# Substitutions in an antibody Fv against Treponema pallidum CheY

Target, the chemotaxis protein CheY: MISKQDFPTINDRVPAGQKPNGAPYRVLVVDDSMFVSKQIGQILTSEGYEVADTAVDGVDGVEKYKAMSPGVDLVTMDITMPKMDGITALEKILEFDKNAKVVIISALGKEELVKKALLLGAKNYIVKPLDRKKVLERIASVLK

Starting Fv, with heavy (HC) and light (LC) chains each numbered sequentially: VH: QVQLQESGPGLVKPSETLSLTCTVSGFSVSRASWHWVRQAPGKGLEWLGVILNAGLREYNTPFTSRLTISVDTSKNQFSLKLSSVTAADTAVYYCARNEYDALAHWGQGTLVTVSS VL: EIVLTQSPDFQSVTPKEKVTITCRASQSVSSYLHWYQQKPDQSPKLLIKHATTLESGIPSRFSGSGSGTDFTLTINSLEAEDAATYYCQQTYQMPLTFGQGTKLEIK

Structure prediction before any mutation:
């Protein structure tokens, strides 16, 4: 997909970030890196998703998820945050909302943590460095 | 209301491939992680492996060369193939689904006998 | 791999008594330990998750305790229907493993 770079023609493709009713899927982005959060946000908004909020660590992410519930359709959760175990944040979110849709974002070489997150109930994962196509594919597969 | 049902041949010859299917109803097979567990007659439970969310597979160490777990989303099923079977593979085979990480949902089990 | 050792292997018990089954892990599993009941010719049934949390629909006479390496399943005032084999399971790390089982029979 792309947007306006090659218009003036109207693109009739429905962005992947839209629900059947036309409203955007709302995503909470949890990452302690402002650069990574911005990168994920740009990828998401380019396909019509709404970034509902960003959170700077797992405690912040859990609090914001609870405060906005049921208004969050998906969470992207960095599992490799150095100060807070992303596994713990995942568990707390799922304890609050067993239907929460969490996609783990992981550094290369953290396969065991990714497997643990998936076993605990994460719905998908993405390995850095972020590739726009793969990010969107993995998120879309969770929302279908 | 999640229901799991194992199916497949009850008798398999040595050296052949044991093939079982678990049919899932009340829940999408693509939305969870799915396990196979077996129990030899009179013995304890043995975890065989899992196909995790997103398609990652983990197999118990003795089975890494012989076991394949796969998913068929069009039929809402997942399956087990165990190659090169011997009498030691005679067991009741269960499919299961975890909630969080505990195996909350089990099929009723199917006995597979490996015999000439 | 993490080995779970249950004790005892077998116990003959009298109704109304308190029964304790232990599970010891070869290394810490934190609280990622679960208990299952299996009656003859039946599938295992989840009783306790995360060491202490009673699964919905399980009688309150069942309880679990422990963390790390030492875990206990307790049946307070045993009922005849509790005659079964009990297994612990860890999910702390792959491969997932079960204890060898504890069979309870009614005297």
């Amino acid at each position: 997909m792309i947007s306006k770079q090659d218009f003036p023609t109207i693109n009739d493709r429905v962005p992947a970030g839209q629900k059947p009713n036309g409203a955007p899927y709302r995503v909470l982005v949890v990452d302690d890196s402002m650069f990574v959060s911005k990168q994920i946000g740009q990828i998401l908004t380019s396909e019509g998703y709404e970034v509902a909020d960003t959170a700077v660590d797992g405690v912040d992410g859990v609090e914001k998820y609870k405060a906005m519930s049921p208004g969050v359709d998906l969470v992207t959760m960095d599992i490799t945050m150095p100060k807070m175990d992303g596994i713990t944040a995942l568990e707390k979110i799922l304890e609050f909302d067993k239907n929460a849709k969490v996609v783990i974002i992981s550094a290369l070489g953290k396969e065991e943590l990714v497997k643990k997150a998936l076993l605990l109930g994460a719905k998908n994962y993405i390995v850095k460095p972020l590739d726009r196509k793969k990010v969107l594919e993995r998120i879309a597969s969770v929302l279908k | 209301q999640v229901q799991l049902q194992e199916s497949g041949p009850g008798l398999v010859k040595p050296s052949e491939t044991l093939s079982l299917t678990c049919t899932v109803s009340g829940f999408s097979v693509s939305r969870a992680s799915w396990h196979w567990v077996r129990q030899a007659p009179g013995k304890g439970l043995e975890w065989l492996g899992v196909i995790l969310n997103a398609g990652l597979r983990e197999y118990n160490t003795p089975f890494t060369s012989r076991l394949t777990i796969s998913v068929d989303t069009s039929k809402n099923q997942f399956s087990l193939k165990l190659s090169s079977v011997t009498a030691a593979d005679t067991a009741v085979y269960y499919c299961a689904r975890n909630e969080y990480d505990a195996l909350a949902h089990w099929g009723q089990g199917t006995l597979v006998t490996v015999s000439s | 791999e993490i080995v779970l050792t249950q004790s005892p292997d077998f116990q003959s018990v009298t109704p109304k008594e308190k029964v304790t089954i232990t599970c010891r892990a070869s290394q810490s599993v934190s609280s990622y330990l679960h208990w299952y009941q299996q009656k003859p010719d039946q599938s295992p049934k989840l009783l306790i998750k995360h060491a202490t949390t009673l699964e919905s629909g399980i009688p309150s006479r069942f309880s679990g305790s422990g963390s790390g390496t030492d875990f206990t399943l307790t049946i307070n005032s045993l009922e005849a229907e509790d005659a079964a084999t009990y297994y612990c399971q860890q999910t702390y790390q792959m491969p997932l493993t079960f204890g060898q089982g504890t069979k309870l029979e009614i005297k």

All structures and binding effects here are computed predictions, not laboratory measurements.

## Round 1: HC S33N + HC Y100R

Q: HC S33 grazes target L118, while HC Y100 packs against target L94 and hydrogen-bonds to its backbone. True or false: HC S33N + HC Y100R weakens binding.

A: False; predicted binding is slightly stronger, and this becomes the parent sequence for subsequent substitutions. HC N33 hydrogen-bonds to the target backbone at L118 and L119, a plausible source of the gain. HC R100 keeps only the packing.

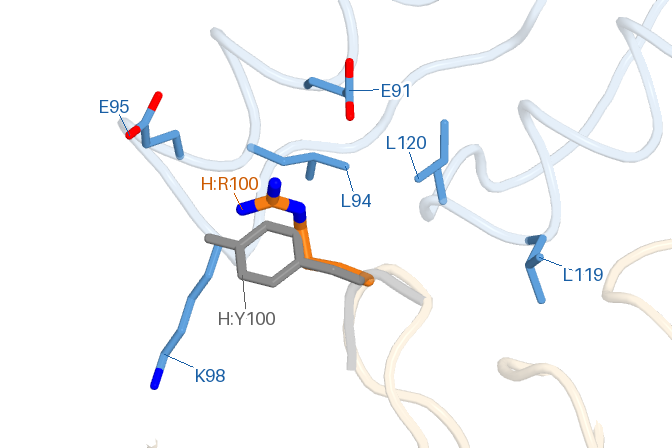
HC Y100R, with the old side chain gray, the new one orange, and target residues including E91, L94 and K98 blue. The close-ups each come from a single predicted structure, whose polar contacts are dashed; the text counts only contacts that most of the models share.

## Round 2: HC R31Q + HC A54D + HC R100L

Q: HC R31 hydrogen-bonds to the target backbone at S141 and K144, HC A54 touches target Y125, and HC R100 touches target L94. Is this variant a stronger binder?

A: No, it is predicted to bind about as well, so the parent sequence stays. The HC Q31 backbone bonds to target K123, and HC D54 meets target L118. HC L100 still covers target L94, suggesting that this contact needs no charge.

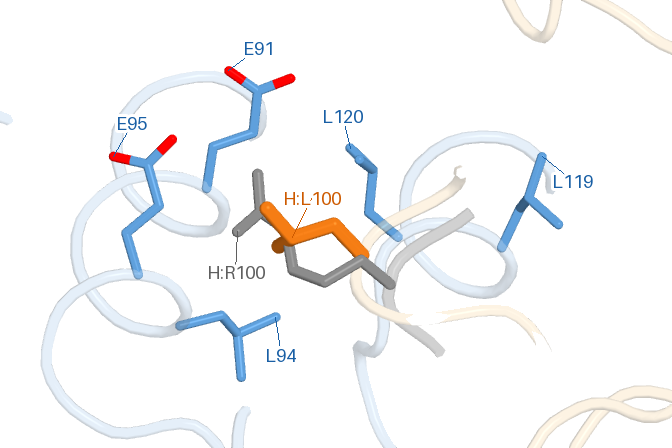
HC R100L with target E91, L94 and L120.

## Round 3: HC A54L + HC G55E + LC Q93S

Q: HC A54 rests on target Y125; HC G55 and LC Q93 make no lasting contact. Is this variant worth synthesizing for tighter binding?

A: Likely yes, for a slight predicted gain, and it becomes the parent sequence. HC E55 hydrogen-bonds to target Y125 and forms a salt bridge with target R138. That pairing probably helps, since neither HC L54 nor LC S93 engages the target steadily.

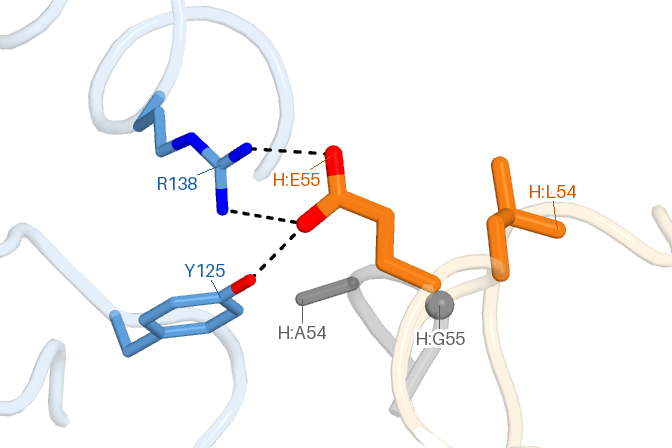
HC A54L + HC G55E with target Y125 and R138, the old binder overlaid on the new pose.

## Round 4: HC N33W + HC N53W + HC D101V

Q: HC N33 bonds to the target L118 backbone. HC N53 touches target L118 and Y125 and hydrogen-bonds to N124, while HC D101 touches target L119 and L120. True or false: these substitutions weaken binding.

A: True, modelled binding weakens, and they are dropped. Both tryptophans pack against target L118, but the asparagines' hydrogen bonds vanish, and HC V101 loses target L120. Bulk may be a poor replacement for those contacts.

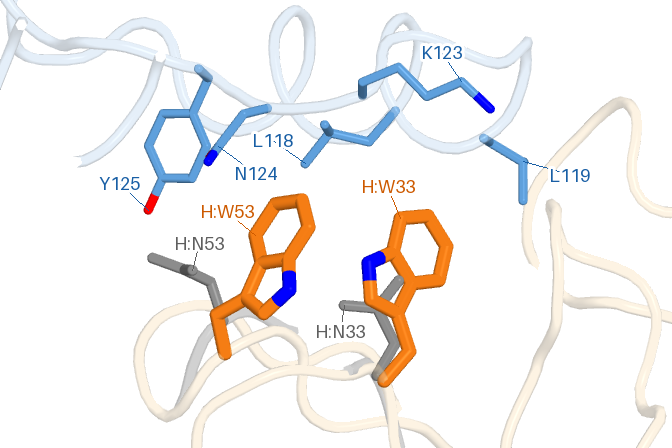
HC N33W + HC N53W with target L118, L119, N124 and Y125, the old binder overlaid on the new pose.

## Round 5: HC R31E + HC R57T

Q: HC R31 brushes target K144, and the HC R57 backbone hydrogen-bonds to target K115. Is this variant a stronger binder?

A: No, predicted binding is similar, and the parent sequence stays. HC E31 only grazes target K123. HC T57 keeps the bond, presumably because it needs only the backbone.

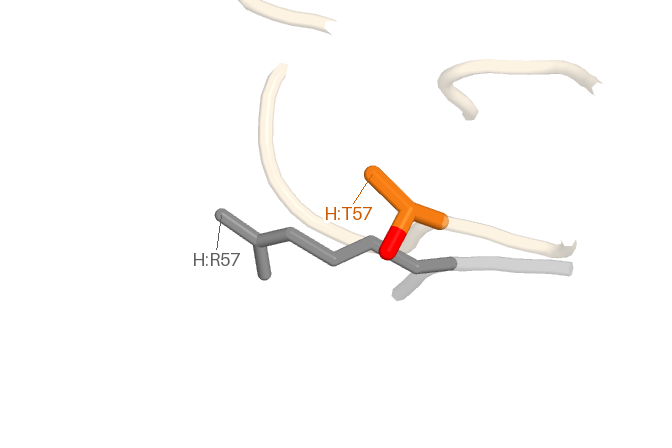
HC R57T, with no target residue near enough to draw.

## Round 6: HC E55D + HC R100W + LC M94E

Q: HC E55 bonds to target Y125 and R138, HC R100 touches target L94, and LC M94 touches target L119. Is this variant worth making for tighter binding?

A: No, it is predicted to bind far worse and is discarded. HC D55 keeps both bonds, and HC W100 packs against target L94 and K98. LC E94 puts an acid against hydrophobic target L119 and near acidic target E112, a likely penalty, though it is not tested alone.

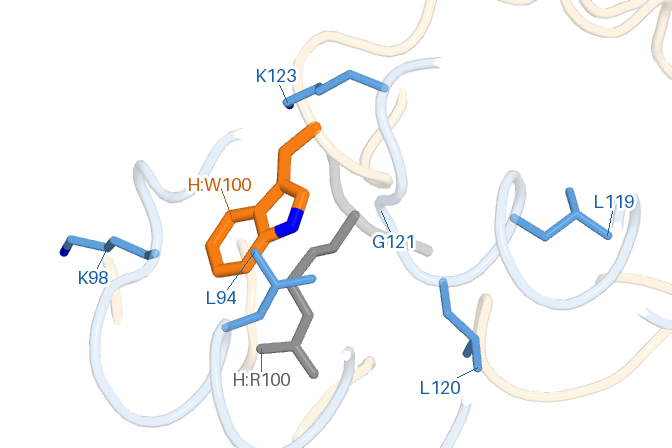
HC R100W with target L94, K98 and K123.

## Round 7: HC N53L + HC R57D + LC Y32E

Q: HC N53 hydrogen-bonds to target N124, and the HC R57 backbone to target K115. LC Y32 bonds to target E91 and touches L120. True or false: this variant binds more weakly.

A: False; computed binding barely shifts, and the parent sequence stays. HC L53 packs against target L118 and N124, and HC D57 keeps the backbone bond. LC E32 forms a salt bridge with target K116 but sits near target E91, so attraction and repulsion may cancel.

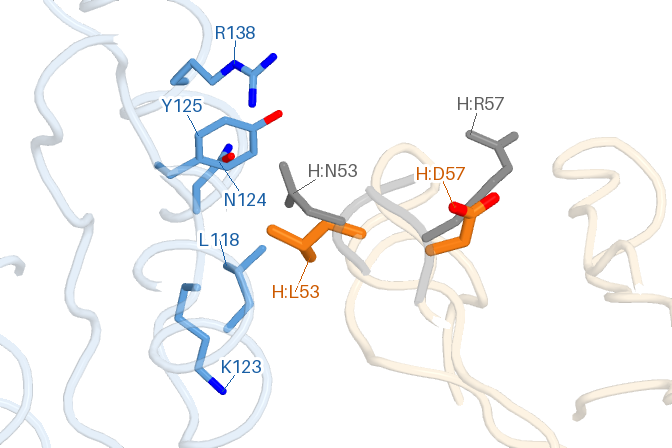
HC N53L + HC R57D with target L118, N124 and Y125.

## Round 8: HC N33Y + HC H35L + LC M94W

Q: HC N33 bonds to the target L118 backbone. HC H35 grazes target L119, and LC M94 packs against it. Is this variant a stronger binder?

A: No, it is predicted to be far weaker and is dropped. No reliable bound structure emerges, so contacts cannot explain the loss. Crowding around target L119 is one possibility.

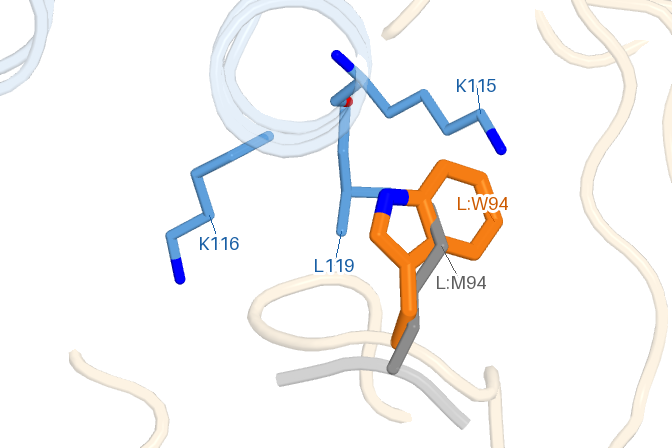
LC M94W with target K115, K116 and L119.

## Round 9: HC N33G + HC L52I + HC R100L

Q: HC N33 bonds to the target L118 backbone, HC L52 touches target K115, L118 and L119, and HC R100 touches target L94. Is this variant worth synthesizing for tighter binding?

A: Probably not; predicted binding looks unchanged, and the parent sequence stays. HC G33 loses contact, while HC I52 and HC L100 hold the target leucines. The pose shifts and HC R31 gains bonds to the target backbone at S141 and V142, perhaps compensating.

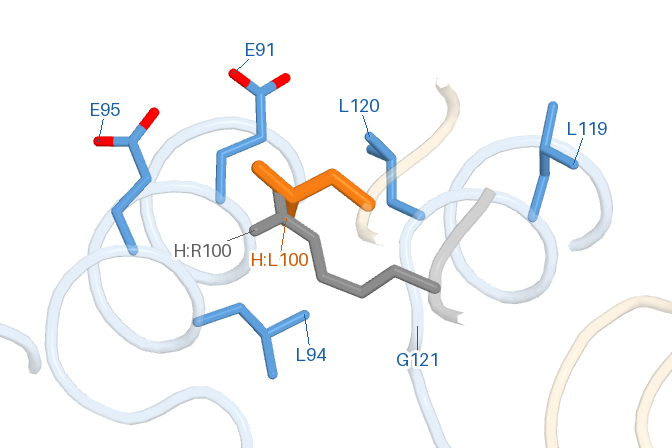
HC R100L with target L94, E95 and L120.

## Round 10: LC Y92K + LC M94F

Q: LC Y92 skims target K116, and LC M94 rests on target L119. True or false: this pair of substitutions weakens binding.

A: False; predicted binding is stronger, and this becomes the parent sequence. LC F94 packs against target K115 as well as L119, and the LC K92 backbone hydrogen-bonds to target K116. The ring probably suits the leucine and the lysine's hydrocarbon stem, although either substitution could supply the gain.

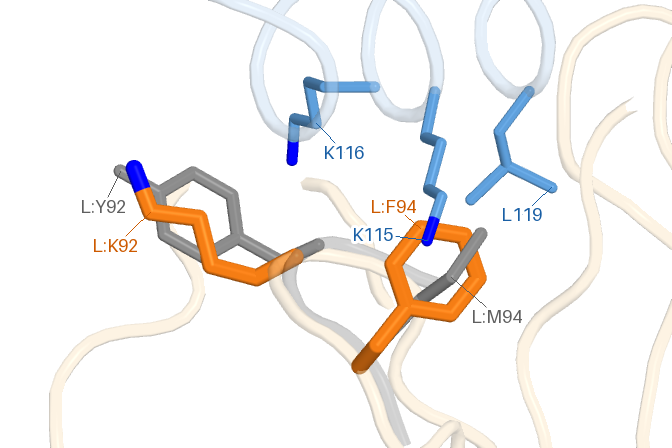
LC Y92K + LC M94F with target K115, K116 and L119.

## Round 11: HC R57T + HC A102Q + LC E55D

Q: The HC R57 backbone bonds to target K115; HC A102 and LC E55 have no stable target contact. Is this variant a stronger binder?

A: Yes, slightly stronger by prediction, and it becomes the parent sequence. HC T57 keeps the bond and the other two gain no contact, so the interface does not explain the improvement.

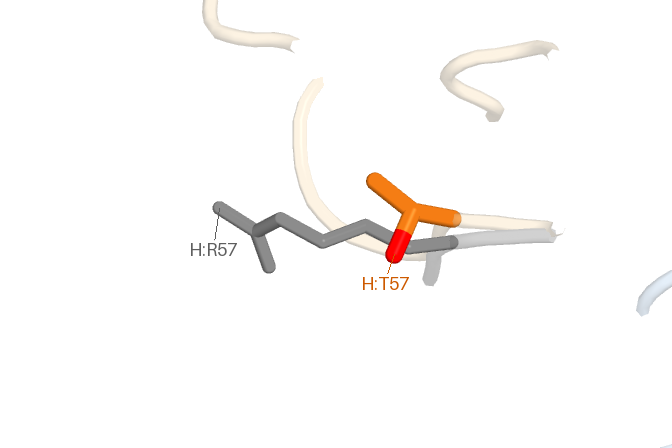
HC R57T, with no target residue within drawing range.

## Round 12: HC R100V + LC K92Q + LC L96M

Q: HC R100 touches target L94, the LC K92 backbone bonds to target K116, and LC L96 touches target L119. Is this variant worth making for tighter binding?

A: No, it is expected to bind worse and is dropped. LC Q92 adds a bond to target K116, and LC M96 keeps its contact. However, HC V100 trades target L94 for L120, and HC L52 loses target L119. Poorer packing may outweigh the extra bond.

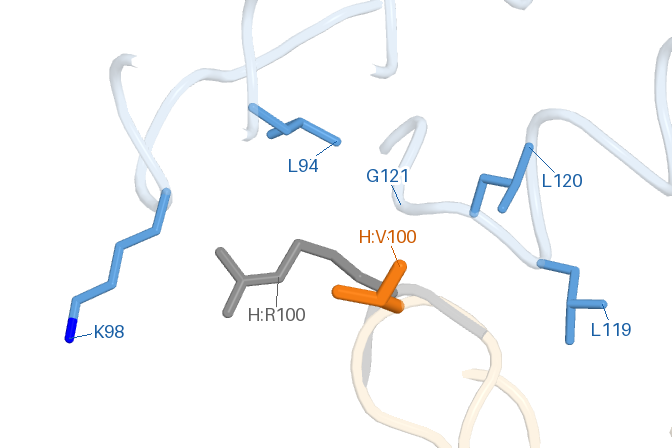
HC R100V with target L94, L119 and L120.

## Round 13: HC R31S + LC Y32W

Q: HC R31 bonds to the target K144 backbone. LC Y32 hydrogen-bonds to target E91 and packs against target E91, K116 and L120. True or false: this variant binds more weakly.

A: True, predicted binding is weaker, so the parent sequence stays. HC S31 loses contact, and LC W32 keeps target E91 and K116 but not L120. Other replacements of HC R31 appear tolerated, making the tryptophan the likelier cause.

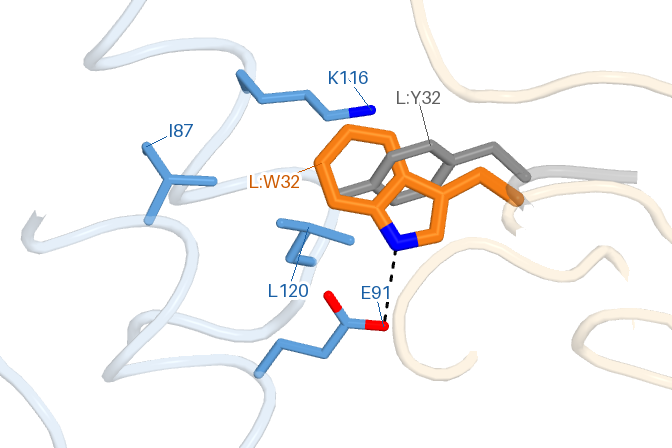
LC Y32W with target I87, E91, K116 and L120.

## Round 14: HC N53Y + HC N98Y + HC D101M

Q: HC N53 hydrogen-bonds to target N124. HC N98 and the HC D101 backbone both bond to the target L119 backbone. Is this variant a stronger binder?

A: No, it is modelled as weaker and is discarded. HC Y53 bonds instead to the target K123 backbone, HC Y98 keeps its bond, and HC M101 leaves target L119, touching L94, L120 and G121. HC N33 also loses its bond, suggesting that the larger side chains disturb the fit.

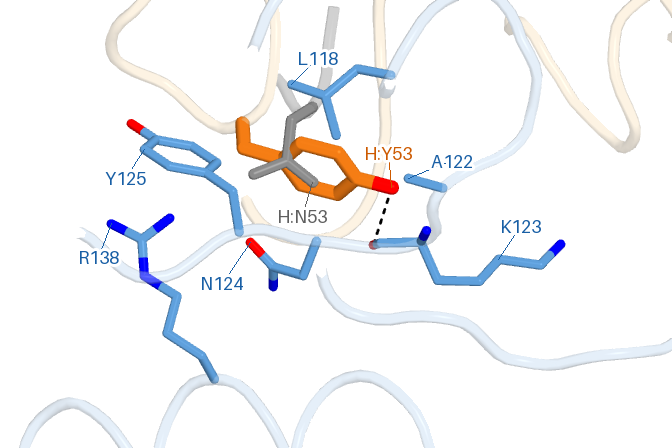
HC N53Y with target L118, K123 and N124.

## Round 15: HC L52F + HC T57Y

Q: HC L52 lies against target K115, L118 and L119, and the HC T57 backbone bonds to target K115. Is this variant worth synthesizing for tighter binding?

A: No, predicted binding is worse, and the parent sequence stays. Both positions keep their contacts, but HC N53 loses target L118, N124 and Y125 as HC L54 moves in. The rings may displace the loop.

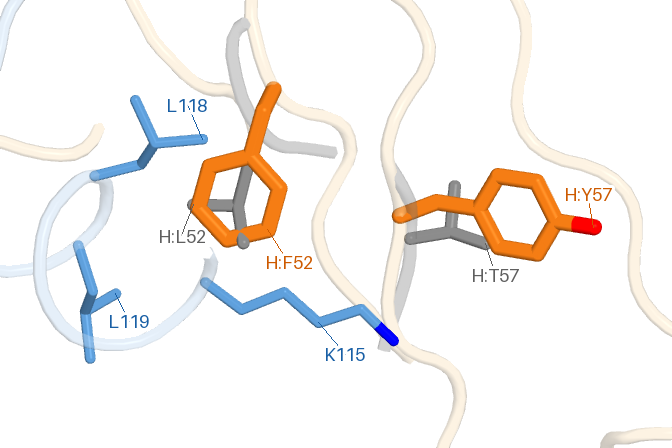
HC L52F + HC T57Y with target K115, L118 and L119.

## Round 16: HC R31E + HC A104G + LC S30G

Q: HC R31 bonds to the target K144 backbone; HC A104 and LC S30 make no lasting contact. True or false: these substitutions weaken binding.

A: False; predicted binding is slightly stronger, and this becomes the parent sequence. None of the new residues touches the target steadily, so contacts leave the gain unexplained.

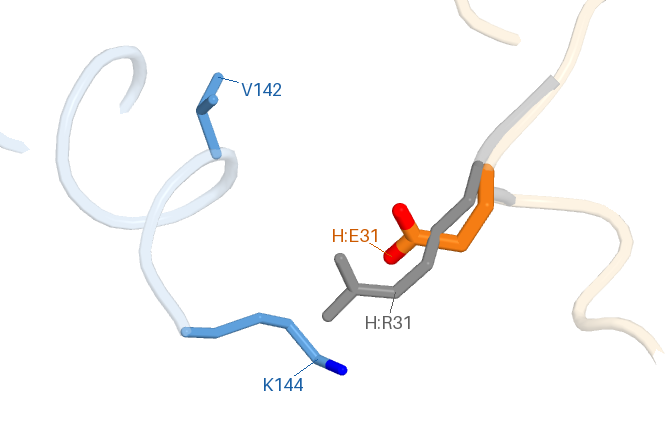
HC R31E with target V142 and K144.

## Round 17: HC L52K + HC N53L + HC R100Y

Q: HC L52 touches target K115, L118 and L119, HC N53 bonds to target N124, and HC R100 touches target L94. Is this variant a stronger binder?

A: No, it is predicted to be far weaker and is dropped. There is no dependable pose to inspect. HC L53 and HC Y100 both occur in earlier complexes, so suspicion falls on HC K52, which would bury a positive charge beside two target leucines and a lysine.

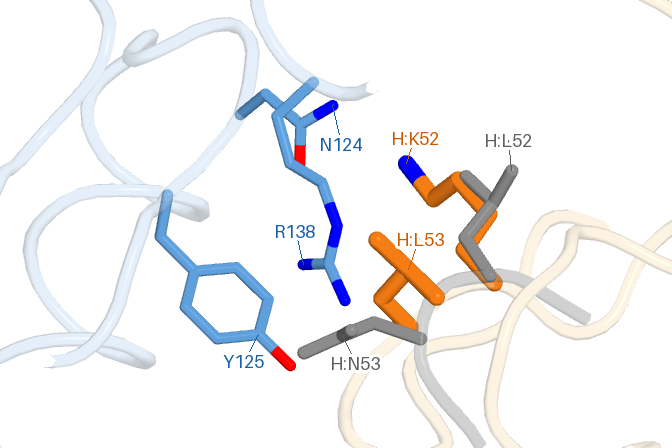
HC L52K + HC N53L with target N124, Y125 and R138, the old binder overlaid on the new pose.

## Round 18: HC N98D + LC V29I + LC K92R

Q: HC N98 bonds to the target L119 backbone, LC V29 has no stable contact, and the LC K92 backbone bonds to target K116. Is this variant worth making for tighter binding?

A: No, it is expected to bind worse, and the parent sequence stays. HC D98 loses the hydrogen bond, probably because aspartate cannot donate one. LC R92 keeps its bond but brings positive charge near target K116, which may also hurt. LC I29 makes no contact.

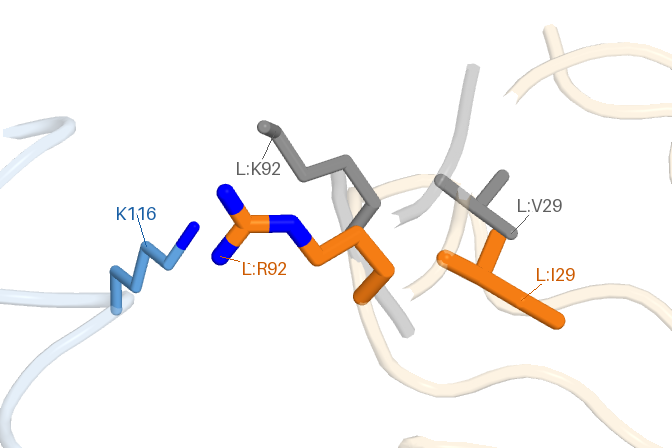
LC V29I + LC K92R with target K116.

## The resulting design

The best design comes from round 16 and is predicted to bind far better than the starting Fv. It carries HC R31E + S33N + A54L + G55E + R57T + Y100R + A102Q + A104G and LC S30G + E55D + Y92K + Q93S + M94F.

Its sequence: VH: QVQLQESGPGLVKPSETLSLTCTVSGFSVSEANWHWVRQAPGKGLEWLGVILNLELTEYNTPFTSRLTISVDTSKNQFSLKLSSVTAADTAVYYCARNERDQLGHWGQGTLVTVSS VL: EIVLTQSPDFQSVTPKEKVTITCRASQSVGSYLHWYQQKPDQSPKLLIKHATTLDSGIPSRFSGSGSGTDFTLTINSLEAEDAATYYCQQTKSFPLTFGQGTKLEIK

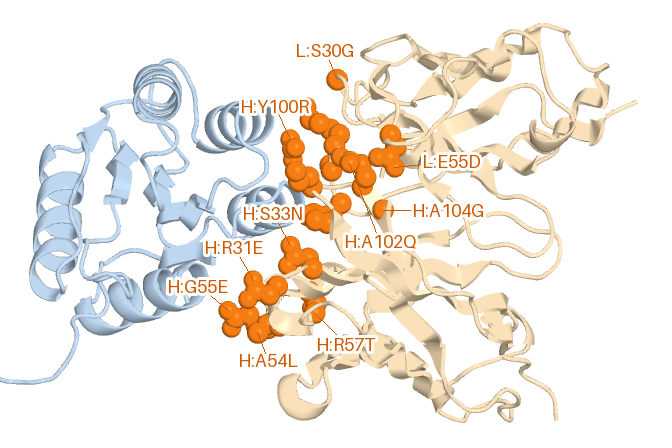
The whole final complex, with the target pale blue, the binder pale orange and the substituted side chains as orange spheres.

## What CheY wants from a binder

The predictions favor close hydrophobic packing over target K115, L118 and L119, with a medium aliphatic side chain at HC 52, phenylalanine at LC 94 and leucine at LC 96. Alongside them, HC D101 covers target L119 and L120, LC Y32 spans target E91, K116 and L120, and arginine or leucine at HC 100 reaches target L94.

They also favor compact polar side chains around that patch: asparagines at HC 33 and HC 98 for the target backbone at L118 and L119, and at HC 53 for target N124. Glutamates at HC 55 and HC 58 pair with target R138 and K115, respectively. HC 57, LC 91 and LC 92 bond to target lysines through their backbones.

Because the substitutions come in groups, individual penalties are inferences. The predictions argue against charge at HC 52 or LC 94, an acid at HC 98, tryptophan at LC 32, and aromatic bulk at HC 33, HC 52 or HC 53.